# Side-chain edits in a minibinder for an MmcQ/YjbR family protein

The target was an MmcQ/YjbR family DNA-binding protein from Chloroflexota.

Target sequence: MARATSKQAEQRRARLVTICEALPEVDTTGSQHLNFRVRGKVIAYYLDDHHCDGMIVVSVKTTPALQAMLVEDDPACFSLTPYMAHRGWVSVRIDGRSVDWDKVAALVRASYRLVAPKRLATQLPEA

Starting binder sequence: HSIPEMVENHMESLQMVLDSAAQEGEDPEDAKEEFFRMVLDHFIQTAKEDPGLAQTMIELAEALAERLAKDGGLKKFAHIMVEAKERIEAAQ

Predicted structure:
């Protein structure tokens, strides 16, 4: 039973890496926790029980309005990233029975547009 | 989770905060102090919700303050820590 959960988590981790590394000049560093960066700036984190909370999340940078809407609309899935919420970071759970990967990808892309140099952000395919 | 494990987890959170602060051109010492104040507010709330954790929160806060003081800012962290301990104890 634990192996099936561990295998699912490993597959989801790998899928996130694929999503992030498909973006221009994004690289991945880390081990238990992953940092996804463009030109040295972080666009997303993969956090595995990082806040001693038993959750696996993807944290991305958002605008204050989007952050508030996500958490208000679906608090079971979205939460304020501990200690970084005022900097526009939001966490989305990816440890549930299913994951909305289209939404995860959209949030990663939106974070990229906020963080990456403008000329790289304009190279993204249309949303 | 043991106190040493929780300290390391908080130091990892601090690194995320510092990376984000650097991305926005913020003073790292201001970000570090802000982080510590936010952590202590969380510990105070935890102690209010579960009084059985109050002593653990005090011990964790002290360990974090010592860890943060190694890099400077001793006076700021000591002052902040005294206020937090009083509030944790009052939440009993």
């Amino acid at each position: 039973m634990a192996r099936a959960t561990s295998k699912q988590a490993e597959q989801r981790r790998a899928r996130l890496v694929t999503i992030c590394e498909a973006l221009p000049e994004v690289d991945t560093t880390g081990s238990q926790h992953l940092n996804f960066r463009v030109r040295g700036k972080v666009i997303a984190y993969y956090l595995d029980d990082h806040h001693c909370d038993g959750m696996i999340v993807v944290s991305v940078k958002t605008t204050p309005a989007l952050q508030a809407m996500l958490v208000e609309d679906d608090p079971a899935c979205f939460s304020l990233t501990p200690y970084m919420a005022h900097r526009g970071w939001v966490s989305v759970r990816i440890d549930g029975r299913s994951v909305d990967w289209d939404k995860v990808a959209a949030l990663v892309r939106a974070s990229y547009r906020l963080v990456a140099p403008k000329r790289l952000a304009t190279q993204l395919p249309e949303a | 989770h043991s106190i040493p494990e929780m300290v390391e987890n908080h130091m990892e959170s601090l690194q995320m905060v510092l990376d984000s602060a650097a991305q926005e051109g913020e003073d790292p010492e201001d970000a570090k102090e802000e982080f510590f104040r936010m952590v202590l507010d969380h510990f105070i709330q935890t102690a209010k919700e579960d009084p059985g954790l109050a002593q653990t929160m005090i011990e964790l806060a002290e360990a974090l303050a010592e860890r943060l003081a190694k890099d400077g800012g001793l006076k700021k962290f000591a002052h902040i820590m005294v206020e937090a301990k009083e509030r944790i104890e009052a939440a009993q």

All structures were modeled, and the effects on binding are estimates drawn from them that have not been tested by experiment.

## Binder helix 1 opposite the target's Lys61 and Arg87

Round 1 placed threonine at Ala21 and glutamine at Glu24, both in the binder's first helix, and the variant was predicted to bind far less strongly than the starting design. Glu24 had formed a salt bridge with the target's Lys61, whereas the uncharged glutamine only grazed Lys61 and Arg87. Residue 21 stayed at the fringe of Arg87, and the binder's Ser20 lost its hydrogen bond to the target's Trp89. The lost charge pair or a β-branched threonine in a helix could have been responsible, but the pairing did not separate them. Neither edit was kept.

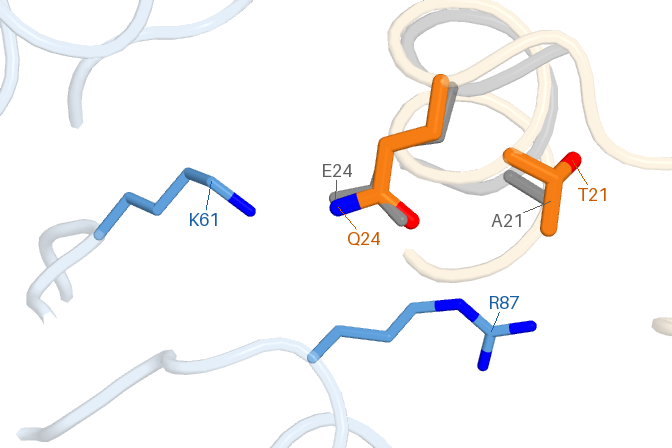
Threonine in place of Ala21 and glutamine in place of Glu24 near the target's Lys61 and Arg87, with old side chains in gray, new ones in orange and target residues in blue. In every panel, a dashed line is a polar contact in that particular model; only those that persist from model to model count as bonds in the text.

Round 2 tested aspartate in place of the binder's Ser20, an edit predicted to enhance affinity. The serine had rested against the target's Met84 and hydrogen-bonded to Trp89. Aspartate kept that hydrogen bond, lay against Trp89 and Arg87, and formed salt bridges with Lys61 and Arg87. A short acidic side chain appeared well suited to this basic patch, enough to outweigh the lost contacts of residue 20 with Met84 and of the binder's Val17 with the target's Tyr83. The Asp20 variant became the parent sequence.

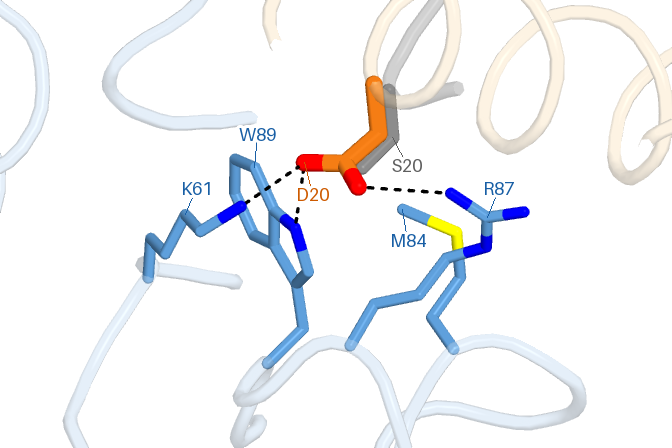
Aspartate in place of Ser20, with the target's Lys61, Met84, Arg87 and Trp89.

## Binder helix 2 and the target's Tyr83 to Trp89 region

In round 3, with arginine in place of Lys48 in the binder's second helix, modeled binding came out about equal to that of the parent sequence. Neither side chain made lasting contact with the target, and the exchange preserved the positive charge. The edit was not carried forward.

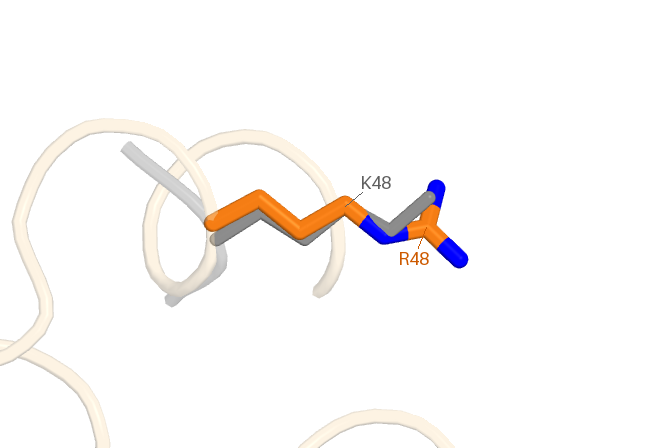
Arginine in place of Lys48, with no target residue close enough to be drawn.

Round 4 introduced asparagine in place of His42, also in helix 2, and the variant was expected to bind about as strongly as the parent sequence. The histidine had only brushed the target's Tyr83, while asparagine hydrogen-bonded to it, and the binder's Asp20 gained contact with Met84. The new bond may have added little because polar groups give up bonds to water when they pair. His42 was retained.

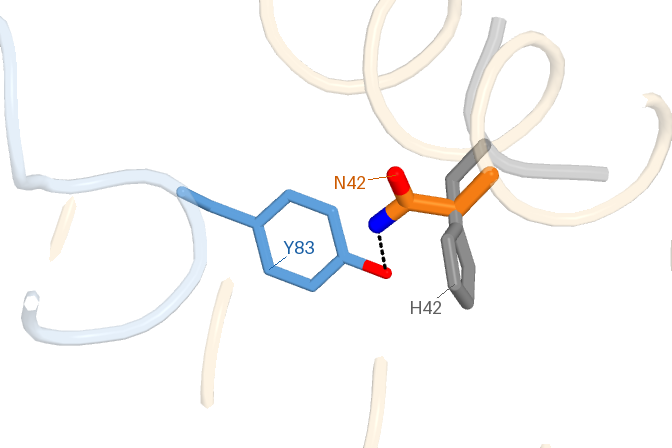
Asparagine in place of His42, beside the target's Tyr83.

Round 5 returned to helix 1 with alanine in place of Glu24, an affinity-neutral edit in the model. The salt bridge to the target's Lys61 disappeared, and alanine made no stable contact of its own. Asp20 also paired with Lys61, which may have made Glu24 dispensable. Because the binder in round 1 lacked Asp20, this result did not settle which edit had been costly there. The parent sequence was unchanged.

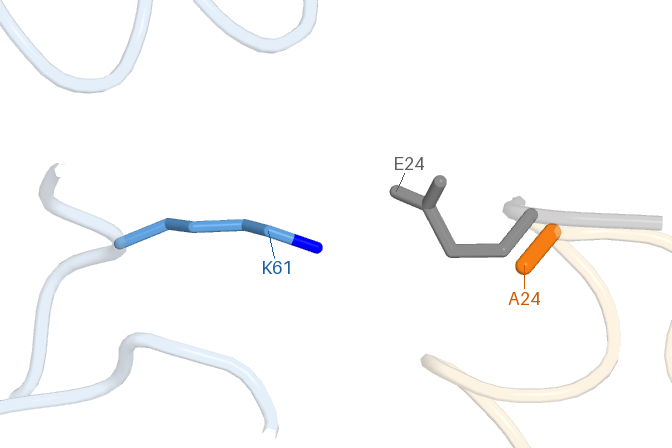
Alanine in place of Glu24, with the target's Lys61.

In round 6, with glutamine in place of Asp20 and isoleucine in place of Phe35 in helix 2, predicted binding was far weaker than for the parent sequence. Glutamine hydrogen-bonded to the target's Tyr45 and Trp89 and touched Met84, but could not reproduce the salt bridges to Lys61 and Arg87. Isoleucine lost the contact that the phenylalanine ring had made with the target's Tyr83. The binder's Asp19 also lost its salt bridge to the target's Arg37. New contacts elsewhere, including a salt bridge from Glu24 to Arg87, evidently did not compensate. Either edit could have driven the decline, and both were discarded.

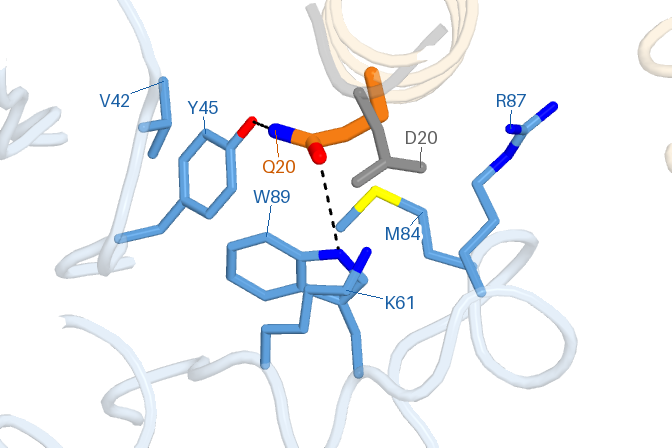
Glutamine in place of Asp20, among the target's Val42, Tyr45, Lys61, Met84, Arg87 and Trp89.

Round 7 combined proline in place of Ala21 with glutamine in place of Glu34 in helix 2, and the variant was predicted to bind much less strongly. Glu34 had hydrogen-bonded to the target's His86 and formed a salt bridge with Arg87, but glutamine made only glancing contact with either. Proline remained marginal to Arg87, although its lack of a backbone NH could have distorted helix 1. The neighboring Asp20 lost its own salt bridge to Arg87, and the binder's Met16 left the target's Leu47. Despite new hydrogen bonds from the binder's His1, Asn9 and Val17, the pair was rejected, with the share of each edit unresolved.

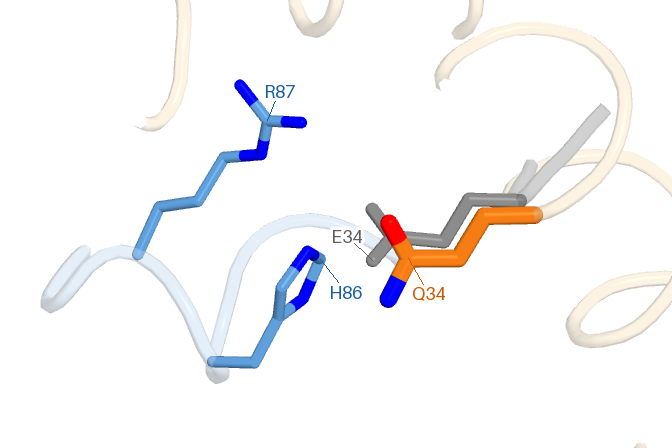
Glutamine in place of Glu34, with the target's His86 and Arg87.

## Outlying binder helices and the target's basic patch

Round 8 tested histidine in place of Phe77 and leucine in place of Met81, both in the binder's fourth helix, and together they were computed to enhance affinity. Neither position engaged the target before or after. However, hydrogen bonds appeared at the start of the binder, from His1 to the target's Asp49, from Asn9 to the backbone of its His50, and from His10 to its Tyr83. A shift in how the binder's helices sat together was a possible cause, though direct contacts offered no explanation. Both edits entered the parent sequence, alongside Asp20.

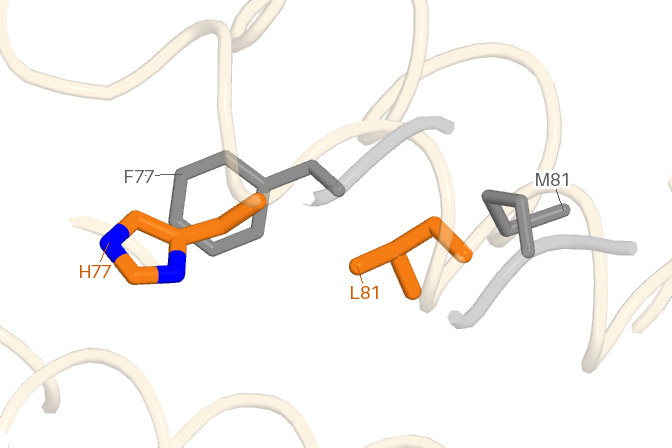
Histidine in place of Phe77 and leucine in place of Met81, with no target residue close enough to be drawn.

In round 9, with valine in place of Asp20 and methionine in place of His42, modeled binding came out weaker than for the parent sequence. Valine nestled against the target's Tyr45, Met84, Arg87 and Trp89 but offered neither salt bridges nor the hydrogen bond to Trp89. Methionine lay against Tyr83, as His42 did in this parent sequence. The binder's Ser13 and Val17 gained contacts, while His1 and His10 lost their hydrogen bonds. The result agreed with a preference for negative charge at position 20, although an effect of methionine could not be excluded. Neither edit was adopted.

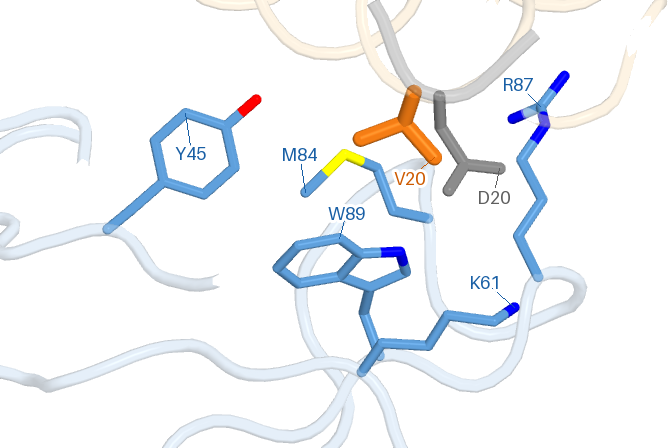
Valine in place of Asp20, with the target's Tyr45, Lys61, Met84, Arg87 and Trp89.

Round 10 paired arginine in place of Lys48 with glutamate in place of Lys70 in helix 3, and the variant was expected to bind about as strongly as the parent sequence. Both positions stayed clear of the target, which probably explained why even a charge reversal had little effect. Both lysines were retained.

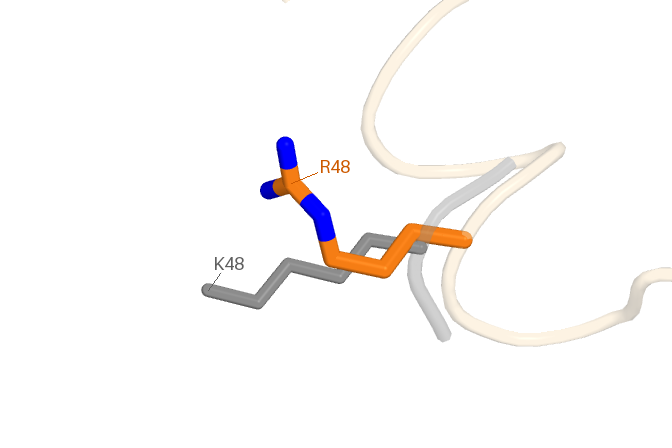
Arginine in place of Lys48, with no target residue near enough to appear.

Round 11 tested methionine in place of Glu26, in the loop after the binder's first helix, an edit predicted to reduce affinity sharply. Glutamate had formed a salt bridge with the target's Arg87, which methionine scarcely reached. The hydrogen bonds from the binder's His1 and Asn9 were also lost, although Val17 regained contact with the target's Tyr83. This single edit suggested that Arg87 was poorly served by a nonpolar side chain at position 26. Glu26 stayed.

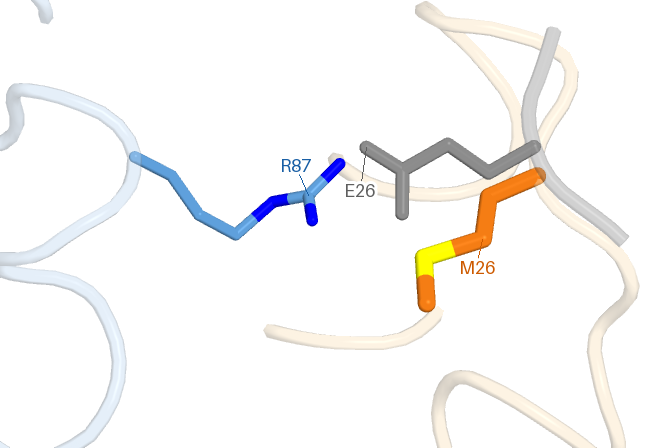
Methionine in place of Glu26, with the target's Arg87.

## The target's His50 loop and the edges of the interface

In round 12, with glutamate in place of Asn9 in helix 1 and glutamine in place of Glu26, computed binding was about level with the parent sequence. Glutamate traded the asparagine's contacts with the target's His50 backbone and Cys52 for contact with His51. The binder's His10 and Ser13 also engaged His51, while Glu12 let go of His50. Glutamine at position 26 replaced the salt bridge to Arg87 with a hydrogen bond. Compared with methionine, this suggested that a polar partner could suffice there without a charge, unless Glu9 masked a loss. The pair was not carried forward.

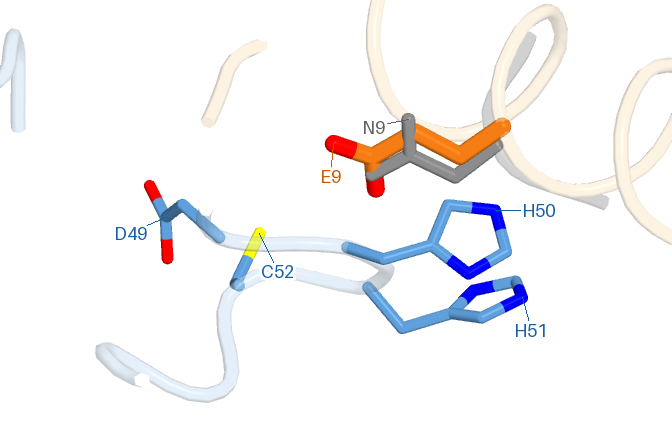
Glutamate in place of Asn9, with the target's Asp49, His50, His51 and Cys52.

Round 13 introduced aspartate in place of Ser13 and leucine in place of Ala21, both in helix 1, and the variant was predicted to bind less strongly. Serine had only skimmed the target's His50, His51 and Tyr83, whereas aspartate hydrogen-bonded to both histidines and lay against His51 and Tyr83. Leucine, like alanine, hardly met Arg87. The binder's Glu24 gained a salt bridge to Arg87, and His1 lost its bond to the target's Asp49. These contacts did not readily explain the decline, and the pair was dropped.

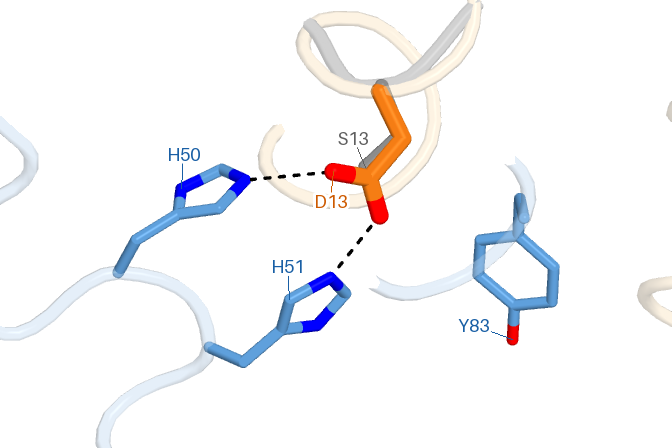
Aspartate in place of Ser13, with the target's His50, His51 and Tyr83.

Round 14 tested aspartate in place of Ser13 alone, and the edit was affinity-neutral in the model. Aspartate again hydrogen-bonded to the target's His50 and His51 and touched Tyr83, without net benefit, so Ser13 was retained. The comparison pointed to Leu21 as the likely liability in round 13. Threonine, proline and leucine at position 21 had each accompanied weaker predicted binding, perhaps because a small, helix-favoring residue best supported the binder's shape there.

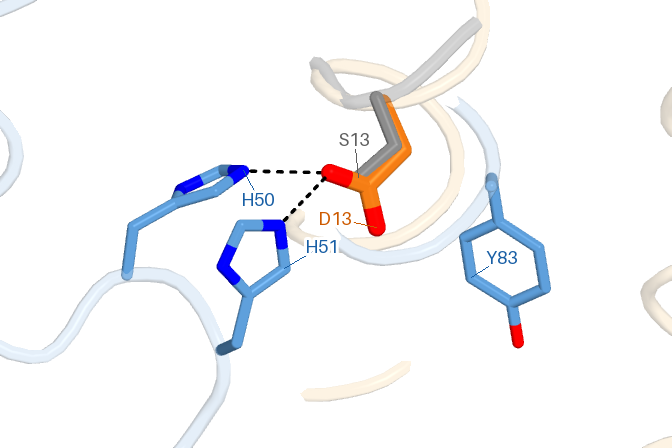
Aspartate alone in place of Ser13, beside the target's His50, His51 and Tyr83.

In round 15, with threonine in place of Glu24 and serine in place of Met38 in helix 2, predicted binding roughly matched the parent sequence. Threonine gave up the salt bridge to the target's Lys61, a loss already tolerated with alanine. Serine kept the methionine's contact with Tyr83 but no longer reached His86, suggesting that a long side chain was not essential at position 38. Neither edit was kept.

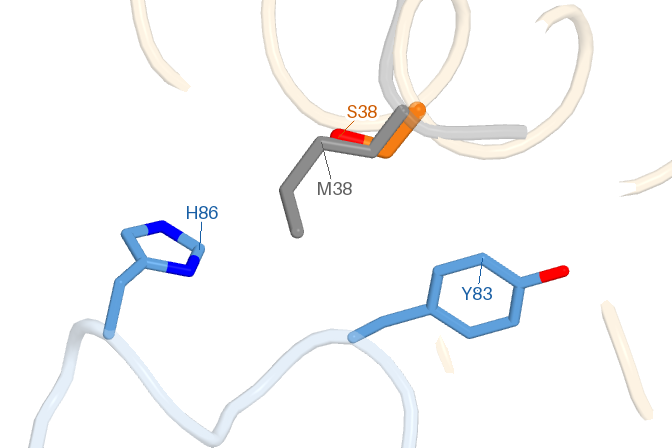
Serine in place of Met38, with the target's Tyr83 and His86.

Round 16 restored methionine in place of Leu81 and put leucine in place of the binder's C-terminal Gln92, and the variant was expected to bind about as strongly as the parent sequence. Neither position made sustained contact with the target. Tolerance of the reversal hinted that His77 had mattered more in round 8, although it was never tested alone. The parent sequence was unchanged.

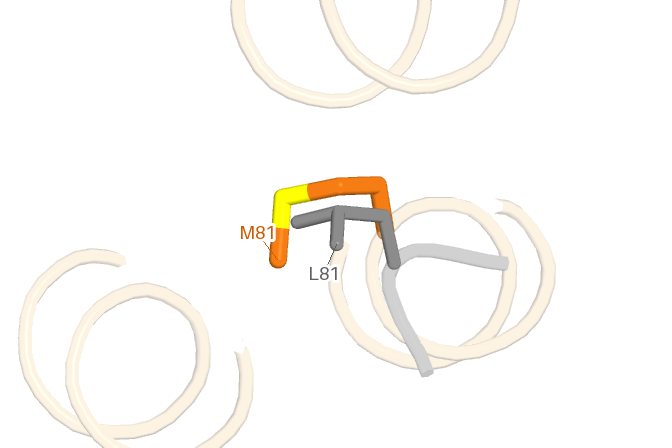
Methionine in place of Leu81, with no target residue close enough to be drawn.

## The interface as a whole

The best design was the one from round 8, carrying Asp20, His77 and Leu81. It was predicted to bind far more strongly than the starting design, and its interface was modeled with confidence.

Best binder sequence: HSIPEMVENHMESLQMVLDDAAQEGEDPEDAKEEFFRMVLDHFIQTAKEDPGLAQTMIELAEALAERLAKDGGLKKHAHILVEAKERIEAAQ

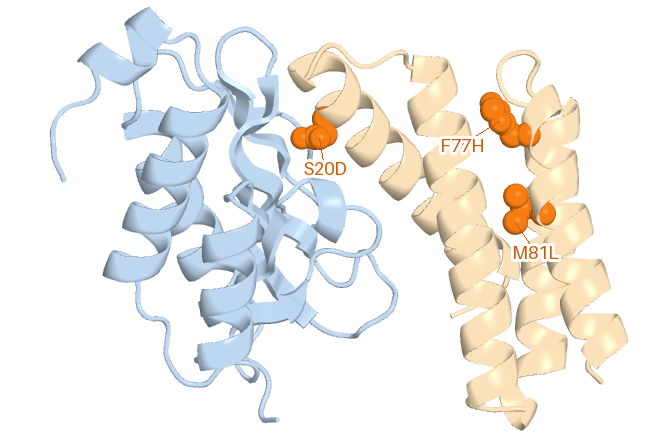
The complete complex, with the target in pale blue, the binder in pale orange and the side chains that differ from the starting design as orange spheres.

The predictions favored acidic side chains around the target's Lys61 and Arg87. The clearest gain came from aspartate at binder position 20, which reached both while hydrogen-bonding to Trp89. Position 26 favored a polar partner for Arg87, either glutamate or possibly glutamine. Glu34 against the target's His86 and Arg87, and Phe35 against its Tyr83, appeared worth preserving, although each was replaced only alongside another edit.

The modeled interface also rested on binder residues that were never varied. Met16 and Val17 supplied nonpolar contact with the target's Met84, Met16 also met Tyr45, and His10 and Val39 lay against Tyr83. Asp19 paired with the target's Arg37, Gln23 bonded to its Val42 backbone, and His1 and Glu12 engaged the loop from Asp49 to Cys52.

The predictions argued against a nonpolar residue at binder position 26 and, less directly, against removing the charge at position 20 or replacing Ala21. Position 24 was permissive once Asp20 was present, and added hydrogen bonds from positions 13 and 42 brought no predicted gain. His77 and Leu81 were favored as a pair, apparently through an indirect effect from outside the interface.